Tuning a minibinder against a cyanobacterial Nudix hydrolase domain

The target, a Nudix hydrolase domain-containing protein from Cyanophyceae: MRTSRIRPIAICLFRDGQRILVSEGFDPVKQSHFCRPLGGGIEFGESSEAAIAREILEETGQAIQNIQLLGVLENRFVYNGKPGHEIVFVYDAEFVDRALYEQGEVAWCEHEGQETGETAIARWSSLEELQGSQRQLVPEALTQWLG

The starting binder, 94 residues long: HLSPAEEKRLQREELDIILAQHREAKRKKRRLERQIDEAFEAGDVEAFAKALAQYDKTDDLVNQYRDVFDAYLKGELDAATMRKFRIAFKAAAQ

The site centers on a target helix carrying Ala53, Arg54, Leu57 and Glu58, flanked by loops with the acidic Glu43, Glu46 and Glu112. The binder meets it with two helices. All structures and binding effects here are computed rather than measured, and may be mistaken. Each trial is compared with the incumbent, the best design so far.

Trial 1 combines L19M, E41D and F69N, and the complex is predicted to weaken greatly. In the starting binder, Phe69 lies against the target's Leu57 and Glu58, Leu19 skims the same patch, and Glu41 has no lasting contact. The variant cannot be placed reliably. Putting a small polar amide where a ring covered a leucine is a plausible cause, but the replacements are not separated here.

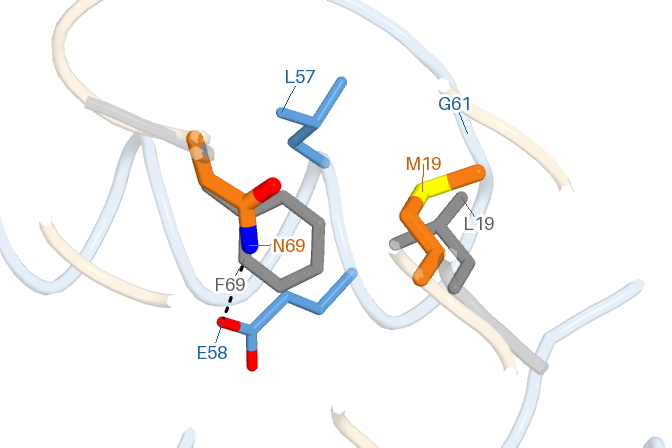
L19M and F69N near the target's Leu57, Glu58 and Gly61, with old side chains gray, new ones orange and target residues blue. These views use one predicted model apiece and draw its polar contacts as dashes; a bond that most other predictions lack is treated as absent in the text.

Trial 2 makes D70R, and the binder's predicted hold tightens greatly. Asp70, on the second helix, put a negative charge beside the target's Glu46. Arg70 forms a salt bridge with that glutamate and packs against both it and the target's Arg54. Turning repulsion into attraction apparently outweighs the cost of sitting near another arginine. This design becomes the incumbent.

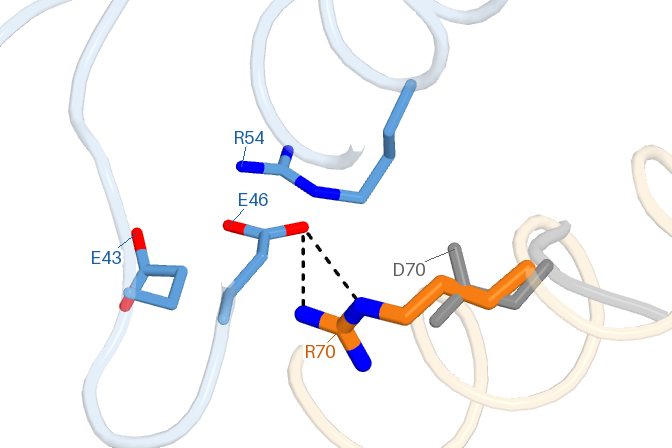
D70R with the target's Glu43, Glu46 and Arg54.

Trial 3 takes E41D alone, which the calculations find roughly neutral. The binder's Glu41 had no regular partner, and the shorter Asp41 only grazes the target's Met1. The replacement is not kept, but it looks an unlikely culprit for trial 1.

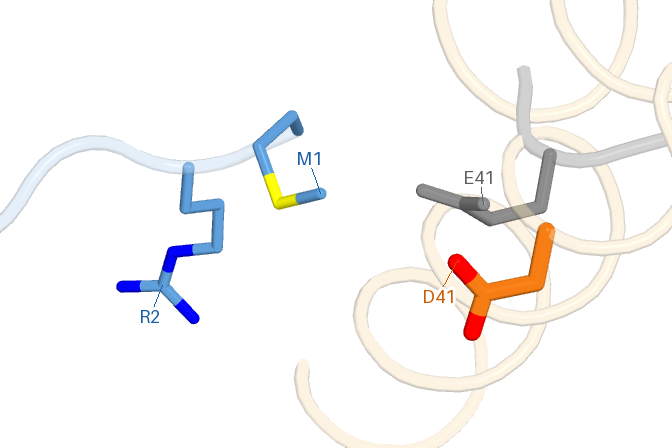
E41D with the target's Met1 and Arg2.

In trial 4, R30K is predicted to leave affinity about the same. The binder's Arg30 paired with the target's Glu112 in the starting model, but in the incumbent it merely brushes Gln114. Lys30 keeps the charge and lightly touches that loop from Gly113 to Glu115. The binder's Arg27 gains a hydrogen bond to the backbone of the target's Gly117, without evident benefit. The incumbent stays.

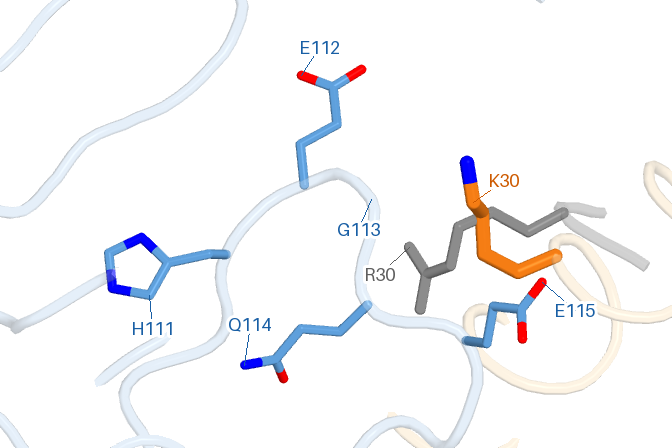
R30K beside the target's His111 through Glu115.

With R30G, E33M and E41K applied in trial 5, binding is expected to be maintained. Gly30 still skims the target's Gln114, Met33 gives up the faint contact Glu33 had with the target's Met1, and position 41 remains unengaged. Tolerating a deleted side chain, a lost charge and a reversed charge suggests that these first-helix positions contribute little. None of the replacements is kept.

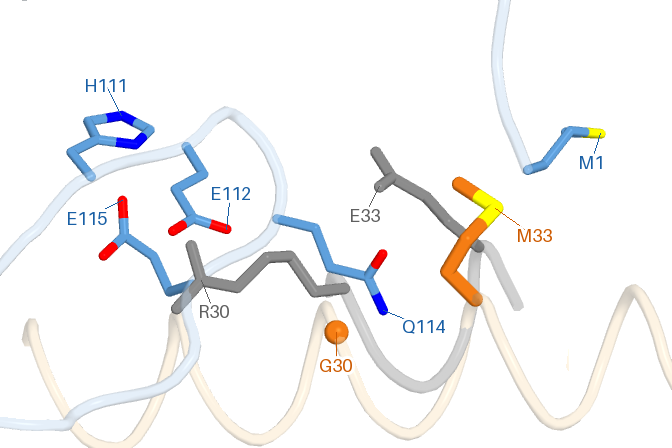
R30G and E33M with the target's Met1, His111, Glu112, Gln114 and Glu115.

If the binder is given A20F, N63H and R66Q, as in trial 6, it is predicted to bind better. Asn63 only grazed the target's Glu43, whereas His63 hydrogen bonds to it. Arg66 had salt bridges to the target's Glu43 and Glu58 but sat near the like charge of Arg54. Gln66 still packs on Glu43 and Arg54 and hydrogen bonds to Glu43. Position 20 has no persistent contact before or after. Elsewhere, the binder's Arg27 settles against the target's Glu112, and its Lys26 loses a salt bridge to Glu58.

Neutral hydrogen bond donors may suit a spot where opposite target charges sit together, though no single replacement can take the credit. All three enter the new incumbent.

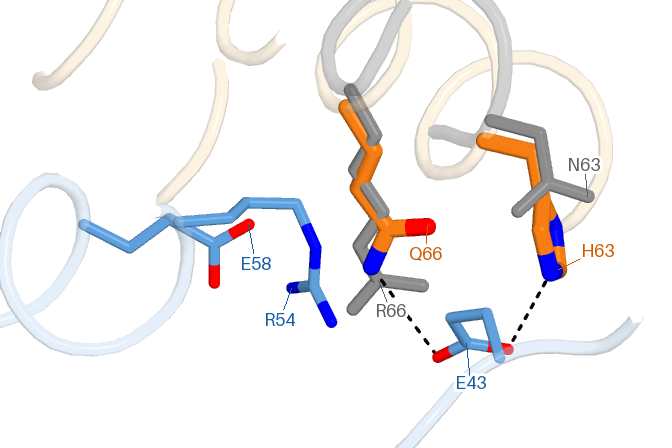
R66Q and N63H with the target's Glu43, Arg54 and Glu58.

Trial 7 tests L19M by itself, and the modelled complex weakens. The binder's Leu19 now rests on the target's Glu58, while Met19 packs on Gly61 instead. The branched leucine probably fits against the target helix better than the more flexible methionine, so it stays. L19M may therefore have contributed to the loss in trial 1.

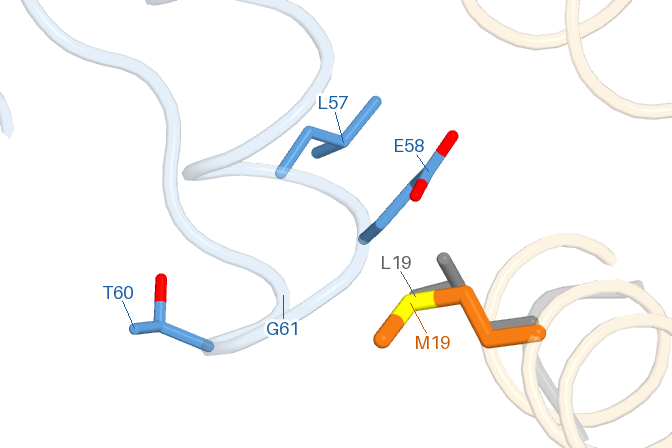
L19M with the target's Leu57, Glu58, Thr60 and Gly61.

Trial 8 brings H22R, R23Y and F40L, and the predicted hold loosens sharply. All three original residues pack on the target: His22 on Glu58, Arg23 along Cys109, Glu110 and His111, and Phe40 on Met1. The variant has no dependable bound model, so the damage cannot be traced to one position. The incumbent stands.

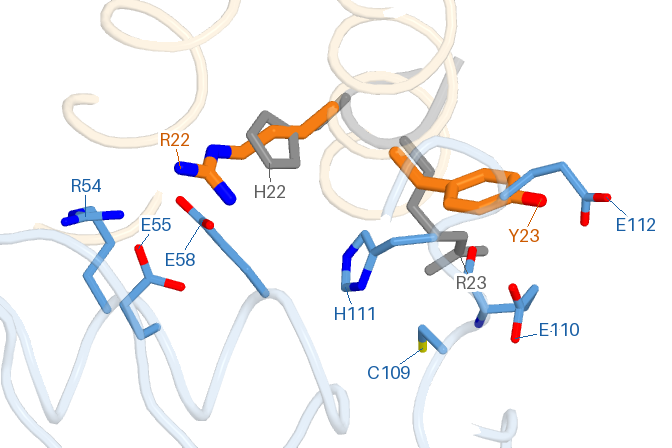
R23Y and H22R, laid onto the earlier design's pose, with the target's Arg54, Glu55, Glu58 and Cys109 through Glu112.

For trial 9, the calculations indicate that R27K, F69L and R70Q strongly disfavor complex formation. Lys27 only brushes the target's His111, where Arg27 packed on Glu112. Leu69 hardly reaches the Leu57 and Glu58 that Phe69 covered. Gln70 hydrogen bonds to the target's Glu46 and the backbone of Ala50, but cannot make a salt bridge. The binder's His63 also loses its bond to Glu43.

New contacts from the first helix to the target's Trp108 and Glu58 do not compensate. The lost ring and the lost charge pair are both reasonable suspects, and the variant is dropped.

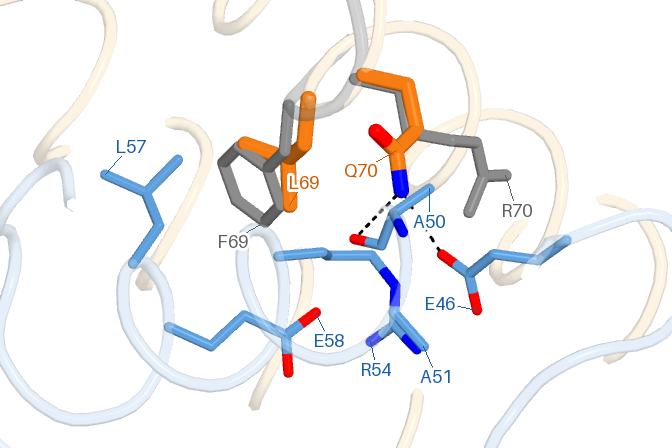
R70Q and F69L with the target's Glu46, Ala50, Ala51, Arg54, Leu57 and Glu58.

In trial 10, K26I, E33D and Y72W are predicted to compromise affinity severely. The binder's Lys26 and Glu33 only skimmed the target's Glu58 and Arg2, while Tyr72 packed on Leu57. No trustworthy placement emerges. Tryptophan might be too bulky there, or isoleucine ill suited to an acidic neighbor, but neither idea is tested alone. Nothing carries forward.

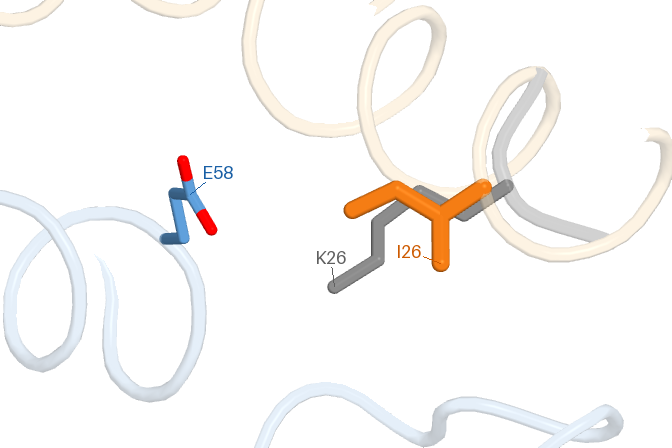
K26I, laid onto the earlier design's pose, with the target's Glu58.

With K26Y, R27N and Q66R applied in trial 11, binding is expected to drop a long way. Tyr26 packs on the target's His111 and Glu112 rather than skimming Glu58, and Asn27 gives up packing on Glu112 for a light touch on His111. Arg66 regains its salt bridges to Glu43 and Glu58, along with its proximity to Arg54. The binder's Arg70 also pairs with Glu43, but His63 loses its bond there and Tyr72 comes off Leu57. Added salt bridges do not guarantee a better interface, and the incumbent stays.

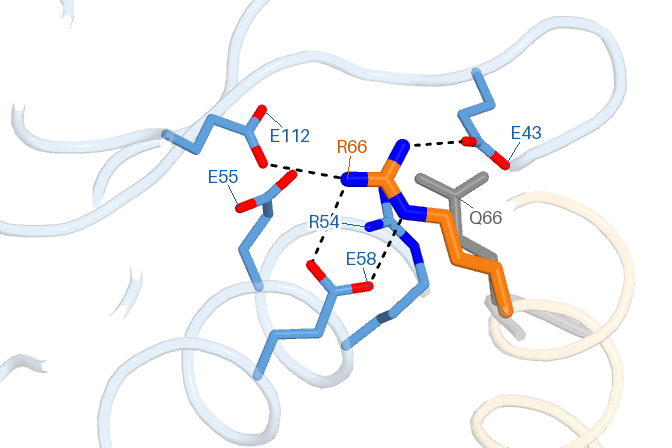
Q66R with the target's Glu43, Arg54, Glu55, Glu58 and Glu112.

Given P4A, H22F and Q66K in trial 12, the binder is expected to bind about as before. Position 4 stays clear of the target, and Phe22 packs on Glu58 as His22 did. Lys66 trades glutamine's hydrogen bond to the target's Glu43 for a salt bridge and adds packing on Glu58, though it lies near Arg54. The binder's Arg27 slips off Glu112. The set is not kept, but it suggests that positive charge at position 66 does not by itself explain trial 11.

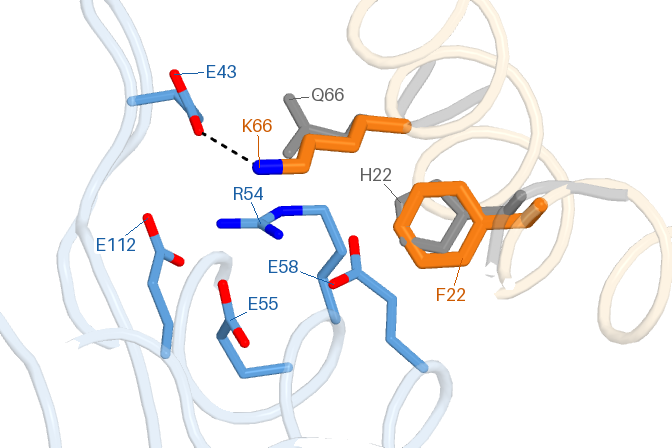
Q66K and H22F with the target's Glu43, Arg54, Glu55, Glu58 and Glu112.

Trial 13 introduces I36P, D37E and R70P, and the complex is predicted to become far weaker. The binder's Ile36 had no regular contact, but Asp37 formed a salt bridge with the target's Arg2, as Arg70 did with Glu46. The variant cannot be positioned with any certainty. Proline has no backbone NH for helical hydrogen bonding, so one in each helix probably distorts the scaffold, on top of removing Arg70. The variant is discarded.

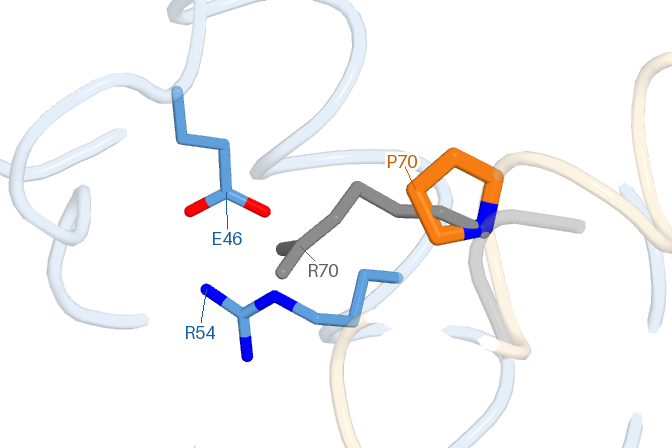
R70P with the target's Glu46 and Arg54.

With R30L, F40L and L73E in trial 14, the computed hold loosens greatly. Position 30 still only skims the target loop, and Leu40 loses the contact Phe40 had with Met1. Leu73 packed on the target's Ala53, Arg54 and Leu57, whereas Glu73 keeps only the nonpolar Ala53 and Leu57. The binder's Phe69 gains contact with Arg54, and Arg27 leaves Glu112.

Pressing a carboxylate against nonpolar side chains is probably costly. However, F40L was also present in trial 8 and may share the blame. The incumbent is unchanged.

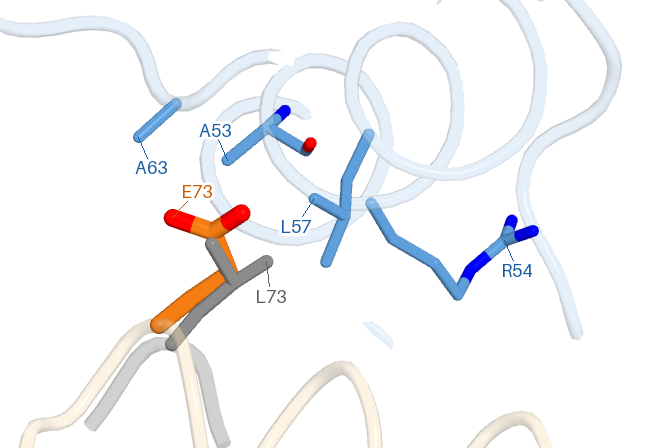
L73E with the target's Ala53, Arg54, Leu57 and Ala63.

In trial 15, R30Y is calculated to be about neutral toward complex formation. Where Arg30 grazed the target's Glu115, Tyr30 packs on Gly113 and Gln114. The binder's Arg34 gains packing on Glu115, while Arg27 loses Glu112. Contacts along this loop seem to be interchangeable at little cost, and Arg30 stays.

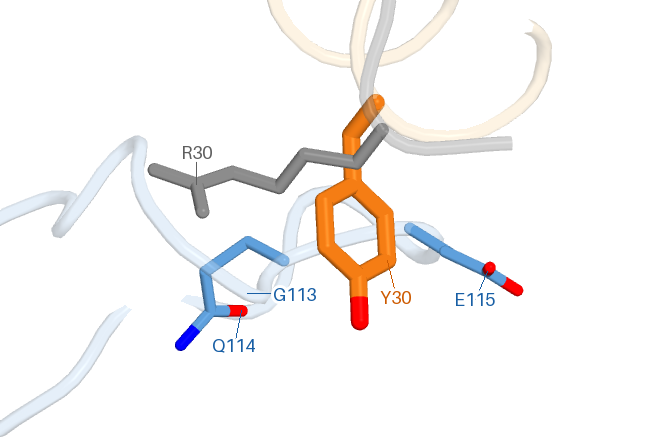
R30Y with the target's Gly113, Gln114 and Glu115.

Trial 16 makes I36Q, which is predicted to spare affinity. Neither Ile36 nor Gln36 keeps a contact with the target, so a polar side chain has little to gain or disrupt. It is not adopted.

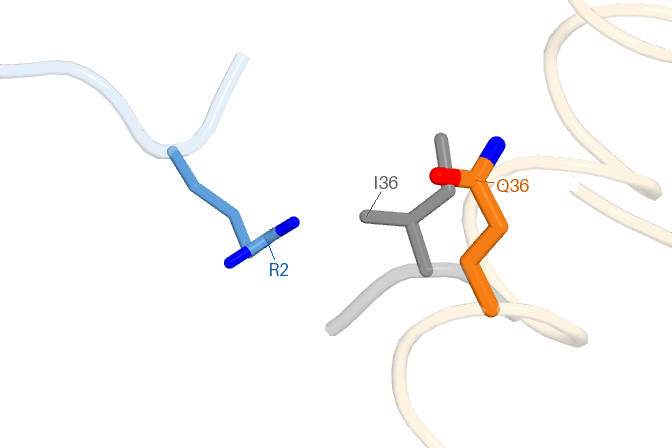
I36Q with the target's Arg2.

The best design overall is the one from trial 6, carrying A20F, N63H, R66Q and D70R. It is predicted to bind far better than the start, with a confidently modelled interface.

Its sequence: HLSPAEEKRLQREELDIILFQHREAKRKKRRLERQIDEAFEAGDVEAFAKALAQYDKTDDLVHQYQDVFRAYLKGELDAATMRKFRIAFKAAAQ

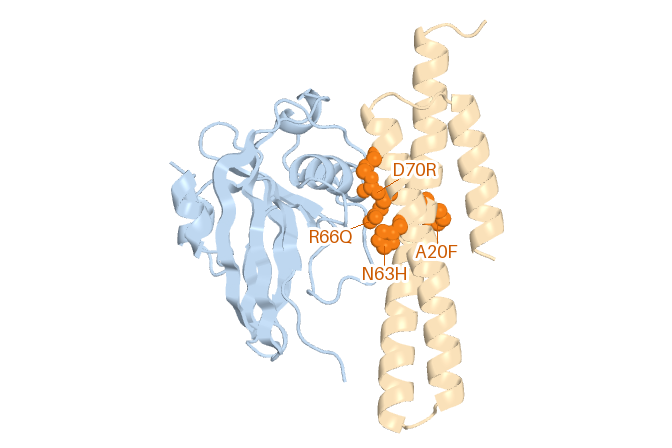
The whole final complex, target pale blue and binder pale orange, with side chains that differ from the start as orange spheres.

Against this target, the predictions most clearly favor arginine at binder position 70, paired with the target's Glu46. They favor polar partners for the target's Glu43, with histidine at binder position 63 and glutamine or possibly lysine at 66. Around the target's Leu57 and Glu58 they favor close hydrophobic packing from the binder's Leu19, Phe69, Tyr72 and Leu73, though only Leu19 is tested alone. The binder's Arg23, Asp37 and Phe40 hold the flanking loops and are sensible to keep, while positions 30, 36 and 41 tolerate change. The predictions argue against an acid at 70 and methionine at 19. From combined replacements, they also caution against shrinking Phe69, putting a charge at 73 and placing proline within the helices.